Designing a nanobody against a putative plasmid stability protein from Cyanophyceae

Target sequence: MSYSVFLAPAAERQLKKLPNKVKAQIVPILKTLTDDPHPSGSAKLKGAEDLWKIRKGAYRVIYQIQDKKLTILVVNIAHRRDVYKDKS

Starting nanobody, the binder, numbered sequentially along its chain: DVQLVESGGGLVQPGGSLRLSCAASESLDEFTNLAWYRQGPGEQRELVAVIGLFDTKKYADSVKGRFTISRDNAKNMVYLLMSNLRPEDTAVYYCNRYEGIPWGQGTQVTVSS

The predicted pose of the binder on its target:
């Protein structure tokens, strides 16, 4: 069963701003989500509407699983410190 | 924002085919989520097809198996190939970024016997 993966506008902008070396680390993780919405290292966000996170090095990917639509919506891709600080 | 201009609509008989085109004013890349929407008479706009990362595609149930979304990033184009058209496919079709907010003029598709 395959999931379609889409970037929310904020995540799209964040991905485009990453250095190419970092993109090369993040893009394979996003591709994994097409076949496995719960890959190793993923964790559910507390109280979330099917929001999940994956850590890769210093970066965090936050995504929503819409099982009925077979859709993964990536809502945030940021440096772990930047994700933390975005809430400030 | 990127300007998207739709074209390729027209009058077609049931069972016929059309290919809609969407020209972008700026470069598209593989990370841009692009979609076709439609709005029929007296109806709300609905998502028809979306093409996302890794050319993953999703379709509304009503068009699955009949419509195909594609893109050509080198030409800054997005397409919707519509086959086996039905009268209920009559609508103004819009191209936009997935959940984008300025809407273009759209292109009218009319399926009539």
């Amino acid at each position: 069963m395959s999931y379609s993966v889409f970037l929310a506008p904020a995540a799209e902008r964040q991905l485009k701003k990453l250095p190419n070396k970092v993109k090369a680390q993040i893009v394979p993780i996003l591709k994994t989500l097409t076949d496995d919405p719960h890959p190793s290292g993923s964790a559910k966000l507390k109280g979330a509407e099917d929001l999940w996170k994956i850590r890769k090095g210093a970066y965090r990917v936050i995504y929503q699983i819409q099982d009925k639509k077979l859709t993964i919506l990536v809502v945030n891709i940021a440096h772990r410190r930047d994700v933390y600080k975005d809430k400030s | 924002d990127v300007q998207l201009v739709e074209s390729g609509g027209g009058l077609v008989q049931p069972g016929g085919s059309l290919r809609l085109s969407c020209a972008a004013s700026e470069s598209l890349d593989e990370f841009t989520n692009l979609a076709w929407y439609r709005q029929g008479p007296g109806e709300q706009r609905e998502l028809v097809a979306v093409i996302g990362l890794f050319d993953t595609k999703k379709y509304a149930d009503s068009v699955k198996g009949r419509f195909t979304i594609s893109r050509d990033n080198a030409k800054n184009m997005v397409y919707l190939l519509m086959s086996n058209l039905r009268p209920e496919d009559t609508a103004v079709y819009y191209c936009n970024r997935y959940e984008g907010i300025p809407w273009g003029q759209g292109t009218q598709v009319t399926v009539s016997s």

Every structure here, and every gain, loss or tie, is a computed estimate rather than a measurement.

1. With the starting design as the current lead, what does L53F/R97K do? Result: The mutant is predicted to bind worse. In the lead, L53 in CDR2 makes a backbone hydrogen bond with target V5 and rests against target L30, while R97 in CDR3 forms a salt bridge with target E12. The mutant has no reliable placement on the target, so the loss cannot be traced to either change.

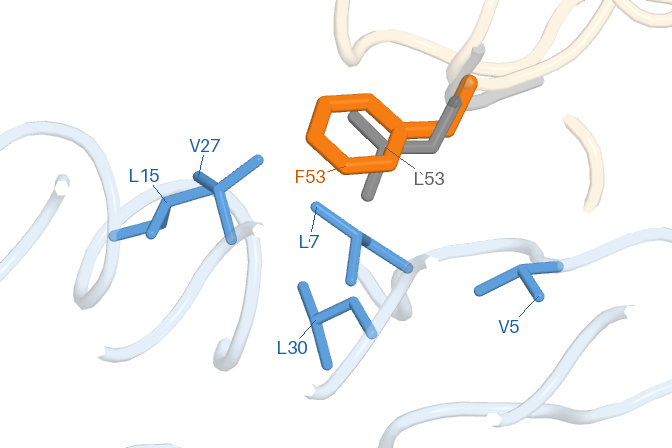
L53F beside target V5, L7, L15, V27 and L30, with the old side chain in gray, the new one in orange and target residues in blue. Each close-up shows one of several predicted models, with close polar atoms joined by dashes; the discussion ignores those that don't recur across predictions.

2. How does V50I/Y98I compare? Result: It comes out about level in the prediction, and the lead stays. Binder V50 in CDR2 and Y98 in CDR3 both lie against target F6, as do the isoleucines that replace them. Binder T32 loses its hydrogen bond to target K16. Aliphatic side chains seem able to cover the F6 ring from these positions.

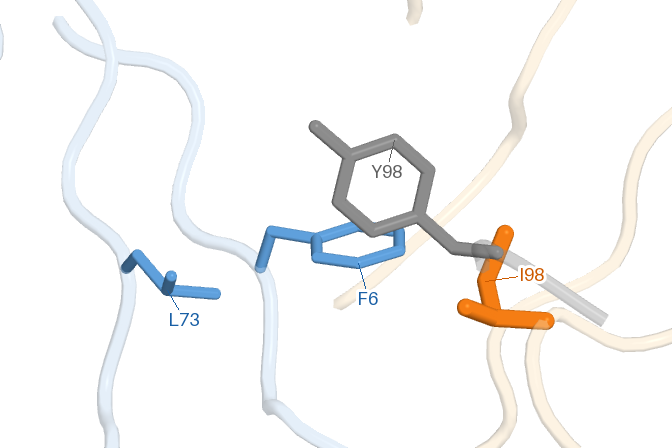
Y98I with target F6 and L73.

3. What happens with K57I in CDR2? Result: The mutant is superior by the score and becomes the current lead. The lysine only grazes target S4, and the isoleucine makes no lasting contact, although binder Y98 now reaches target L73. Local contacts do not explain the gain, which may be indirect.

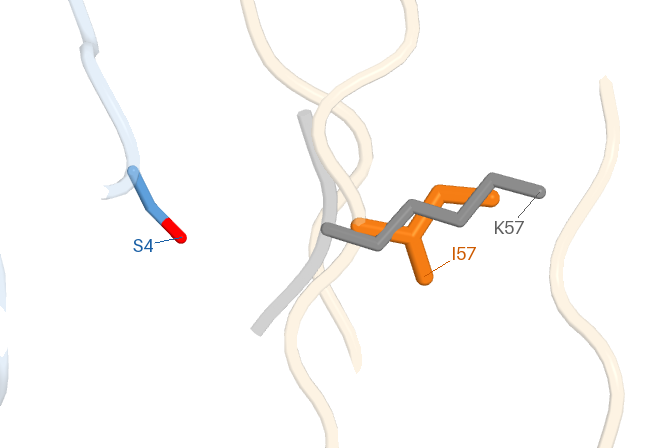
K57I with target S4.

4. What is the effect of N33T in CDR1? Result: Predicted binding is essentially unchanged, and the change is not kept. The asparagine touches target F6 and L7 and hydrogen-bonds to the L7 backbone. Threonine gives up the packing against L7 but keeps the rest, which suggests that either small polar residue can do this job.

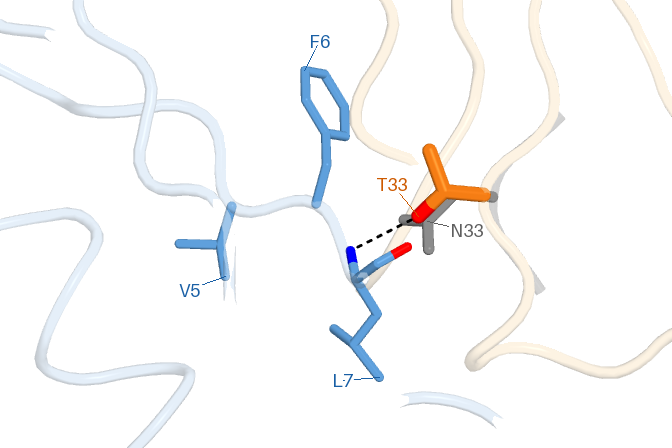
N33T with target V5, F6 and L7.

5. How does F31W/L53I/T56Q/I57E fare? Result: It roughly ties with the lead by the score and is set aside. In CDR1, W31 keeps the phenylalanine's contacts with target L15 and K23 but not V27. Binder I53 still lies against target V5 and L7, without the backbone bond to V5, while Q56 gains a hydrogen bond to that backbone. Binder E57 just brushes target S4, and K58 loses a bond to target T71. Gains and losses may cancel.

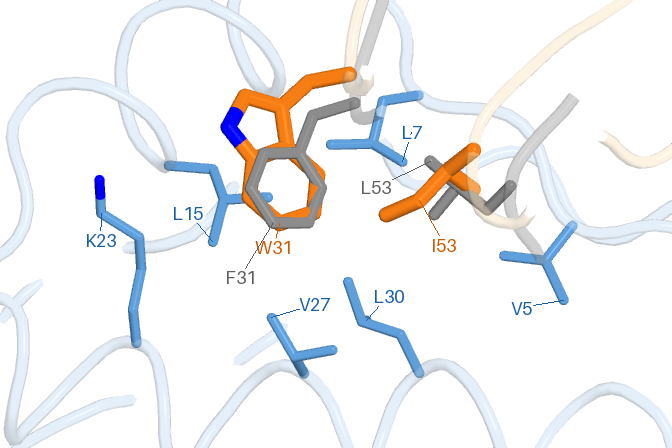
F31W and L53I with target V5, L7, L15, K23, V27 and L30.

6. What about F31H/L53M/F54M/R97K? Result: This mutant comes out far behind in the prediction, with no dependable bound structure. In the lead, F31, L53 and F54 cover a largely nonpolar target patch that includes V5, L7, L15, V27 and L30, and R97 pairs with target E12. A more polar ring and two flexible methionines may fit that patch poorly, but no single change can be blamed.

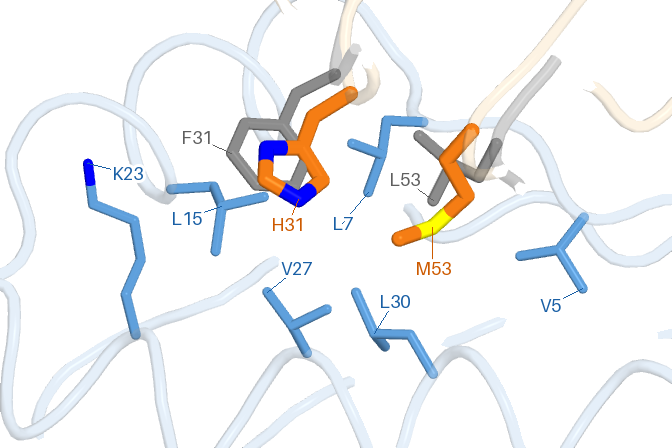
F31H and L53M with target V5, L7, L15, K23, V27 and L30.

7. Where does F31L/F54Y stand against the lead? Result: It is inferior by the score. The lead's F31 contacts target L15, K23 and V27, and its F54 in CDR2 contacts target V27, L30 and K31. The mutant's position on the target is uncertain. Leucine offers less surface and tyrosine adds a hydroxyl that may need a polar partner, but this pair alone cannot tell us which matters.

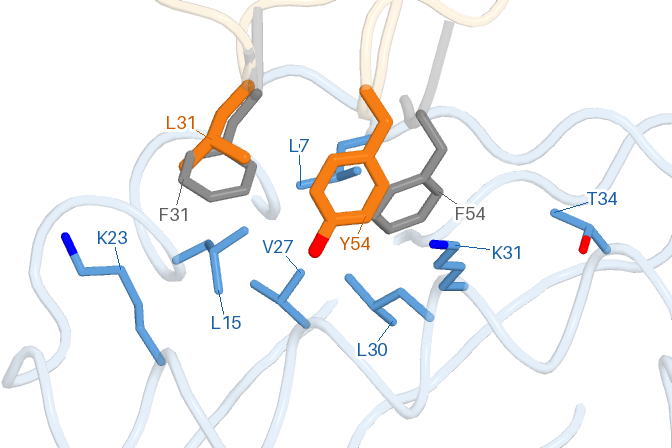
F31L and F54Y with target L7, L15, K23, V27, L30, K31 and T34.

8. What does T32S/N33T/T56S/E99L bring? Result: The prediction puts it ahead, and all four changes pass into the current lead. Binder S32 keeps the hydrogen bonds to target E12 and K16, and T33 keeps the one to the L7 backbone. Binder S56 adds contact with target F6 and a bond to the V5 backbone. In CDR3, E99 only skims target P9 and L73, whereas L99 settles against L73, a natural nonpolar pairing. Binder F54 also extends to target V5 and T34, while K58 loses its bond to T71. N33T was neutral alone, so the other changes probably contribute, in unknown shares.

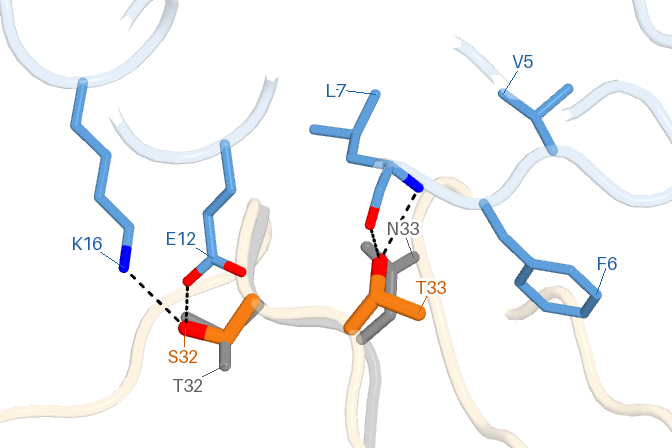
N33T and T32S with target V5, F6, L7, E12 and K16.

9. How does the design respond to T33R? Result: It is predicted to bind far worse. Binder T33 sits against target F6 and bonds to the L7 backbone, and with arginine no convincing complex emerges. A long, charged side chain probably cannot fit so close to the target strand, where the shorter asparagine and threonine both do.

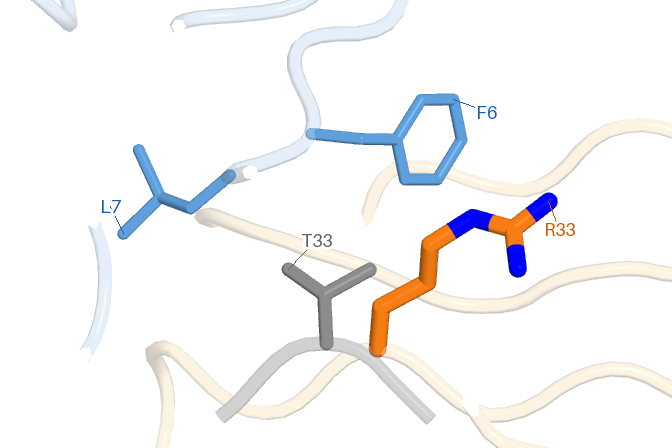
T33R with target F6 and L7.

10. What follows from K58N/I101T? Result: This pair is predicted to bind better and becomes the current lead. In CDR2, K58 lies along target S4 and F6 and bonds to the K69 backbone. Asparagine stays against F6 and instead hydrogen-bonds to target S4 and T71, whose hydroxyls suit a short amide. Binder residue 101 has no persistent contact before or after, so K58N is the likelier cause, though it is not tested alone.

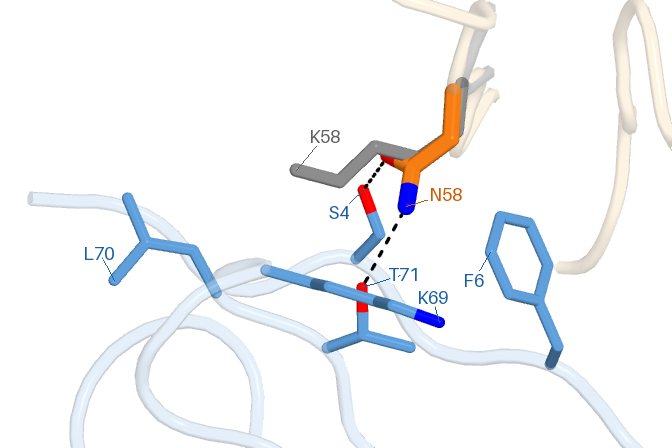
K58N with target S4, F6, K69, L70 and T71.

11. How does S32G/L53V/F54L/L99F perform? Result: It is far inferior by the score, and the binder cannot be placed with confidence. In the lead, S32 lightly touches target E12 and K16, L53 meets V5 and L30, F54 spans V5, V27, L30, K31 and T34, and L99 meets L73. Shrinking binder residues 53 and 54 together could leave their nonpolar patch underfilled, although the other changes may also matter.

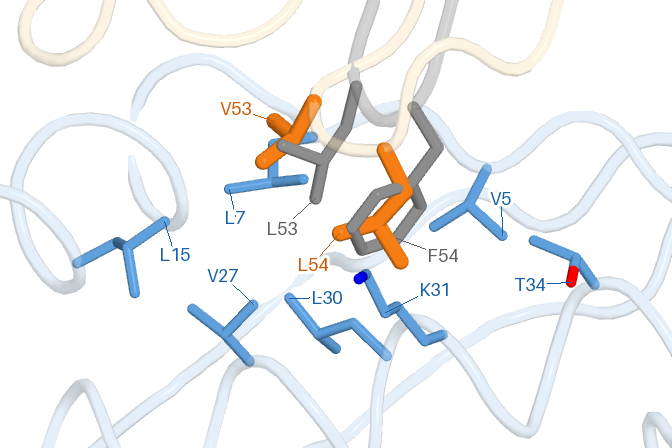
F54L and L53V with target V5, L7, L15, V27, L30, K31 and T34.

12. What does T33G do? Result: The mutant falls far behind in the prediction. Binder T33 contacts target F6, bonds to the L7 backbone and uses its own backbone to bond to E12. Glycine retains only a faint touch on F6. Elsewhere, binder L53 gains target F6 and L7 and Y98 bonds to Q66, but F31, F54 and S56 each lose some contact. Position 33 appears to need a compact side chain to anchor the loop.

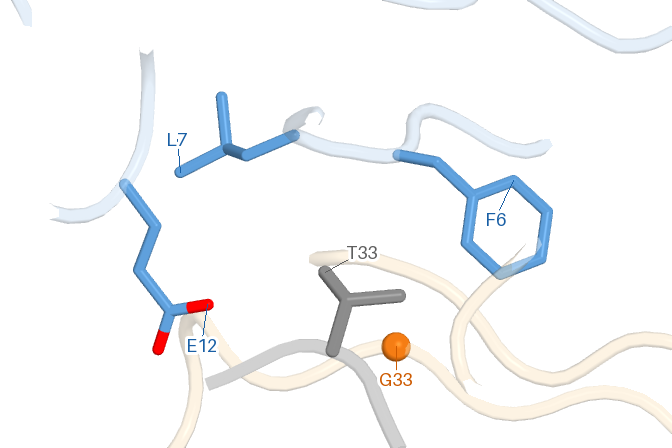
T33G with target F6, L7 and E12.

13. What is the outcome of V50I/L99Y? Result: Predicted binding is worse. Binder I50 still contacts target F6, and Y99 still contacts L73. Binder R97 gains contact with target P9, while F31 loses K16. These shifts do not clearly explain the drop. V50I appeared earlier in a neutral pair, which casts some suspicion on the bulkier tyrosine.

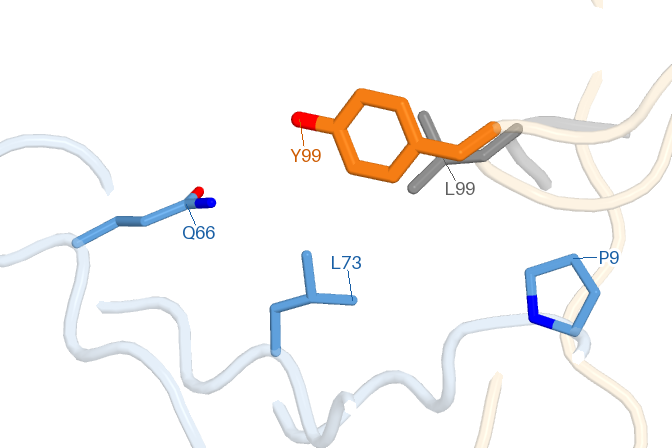
L99Y with target P9, Q66 and L73.

14. How does T33S/I57P compare? Result: By the score it is far inferior. Binder S33 keeps contact with target F6 and the bond to the L7 backbone, but loses the backbone bond to E12. Binder P57 hardly meets the target, much like I57, yet neighboring S56 loses its bond to the V5 backbone and F54 slips off V5. Binder D29 also comes near target E12, a like charge. Proline may distort CDR2, though the serine could share the blame.

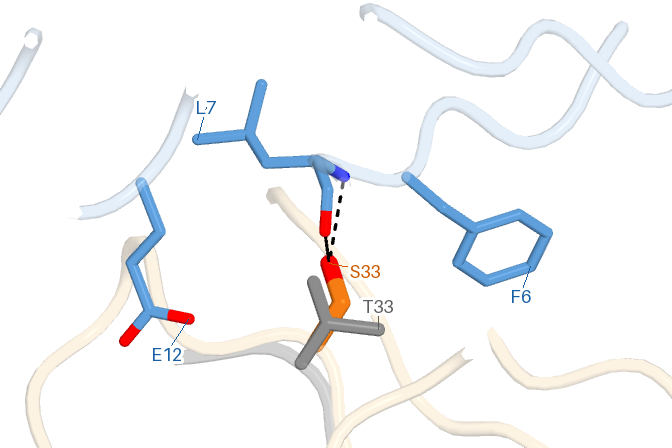
T33S with target F6, L7 and E12.

15. What happens with F31L/D55G? Result: It comes out ahead in the prediction and is carried forward as the current lead. Binder L31 keeps target L15 and K23 but lets go of K16 and V27. Binder T33 and L53 gain contact with target L7, and L53 leaves L30. Residue 55 makes no regular contact in either form, so any benefit from glycine may come from easing the CDR2 turn. Since leucine is acceptable at 31 here, F54Y looks the likelier problem in mutant 7, although the backgrounds differ.

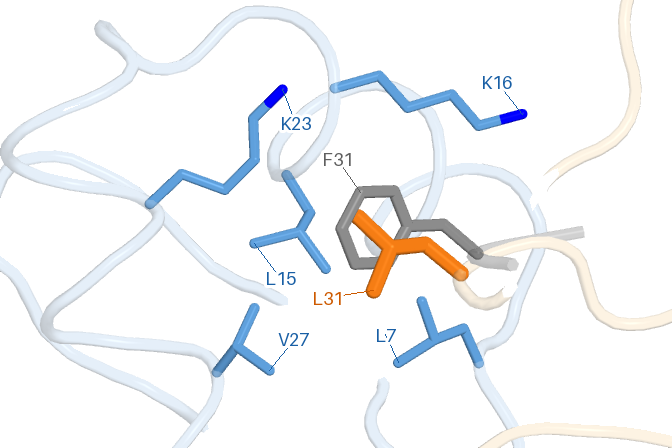
F31L with target L7, L15, K16, K23 and V27.

16. Where does S56L/G100Y land? Result: It is predicted to bind far worse, with no trustworthy binding position. The lead's S56 nestles against target S4, V5 and F6 and bonds to the V5 backbone, while G100 in CDR3 just grazes target P9. Serine, threonine and glutamine can all offer a side-chain hydrogen bond at 56, and leucine cannot. That may matter, or tyrosine may crowd CDR3.

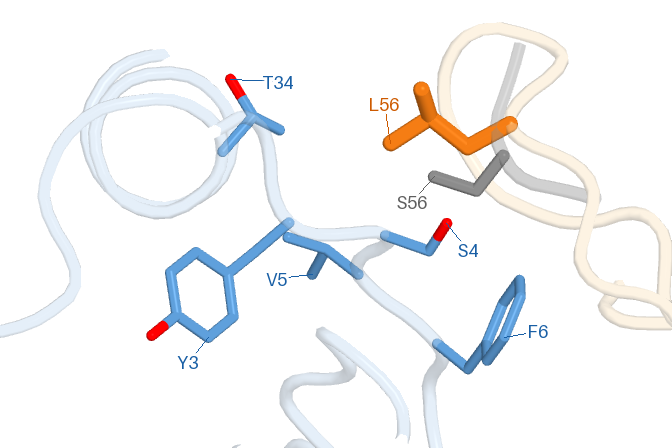
S56L with target Y3, S4, V5, F6 and T34.

17. What is the effect of E30D in CDR1? Result: The prediction shows no real difference, and the lead is retained. Neither acid holds a contact with the target, so shortening the side chain while keeping its charge probably leaves the interface undisturbed.

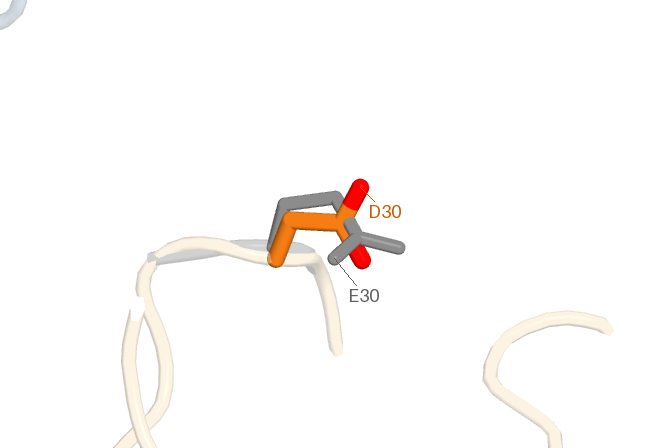
E30D, with no target residue near enough to be drawn.

The best design overall is mutant 15, which carries F31L/T32S/N33T/D55G/T56S/K57I/K58N/E99L/I101T. It is predicted to bind far better than the start, and its modelled interface is confident.

Final sequence: DVQLVESGGGLVQPGGSLRLSCAASESLDELSTLAWYRQGPGEQRELVAVIGLFGSINYADSVKGRFTISRDNAKNMVYLLMSNLRPEDTAVYYCNRYLGTPWGQGTQVTVSS

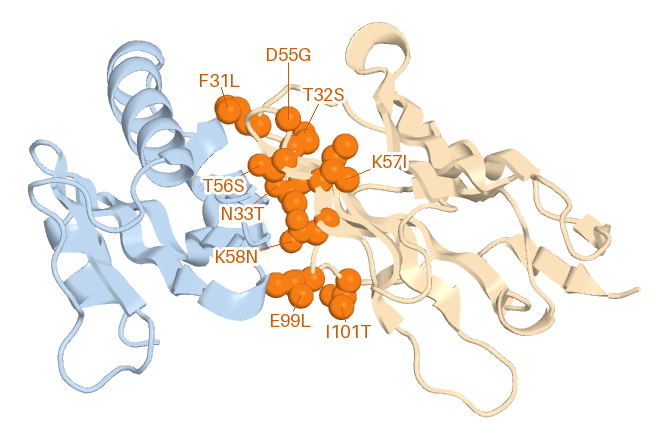
The final complex, with the target in pale blue, the binder in pale orange and side chains that differ from the start as orange spheres.

For this target, the predictions favor a binder that fits closely along the strand from S4 to L7. Compact polar residues suit that job: binder T33 bonds to the target L7 backbone, S56 to the V5 backbone, and N58 to S4 and T71. Binder L53 adds a backbone bond with V5, and S32 reaches target K16.

Around these bonds, the predictions favor nonpolar cover. Binder V50 and Y98 lie against target F6, Y98 and L99 against L73, L53 against L7, and L31 against L15 and K23. Binder F54 spans target V5, V27, L30, K31 and T34 and is worth keeping, since every mutant replacing it falls behind, though always with other changes present.

The clearest things to avoid are arginine and glycine at binder position 33, each heavily penalized on its own. Proline at 57, leucine at 56, aromatics at 99 or 100 and lysine at 97 appear only in losing combinations, so the predictions argue against them with less certainty.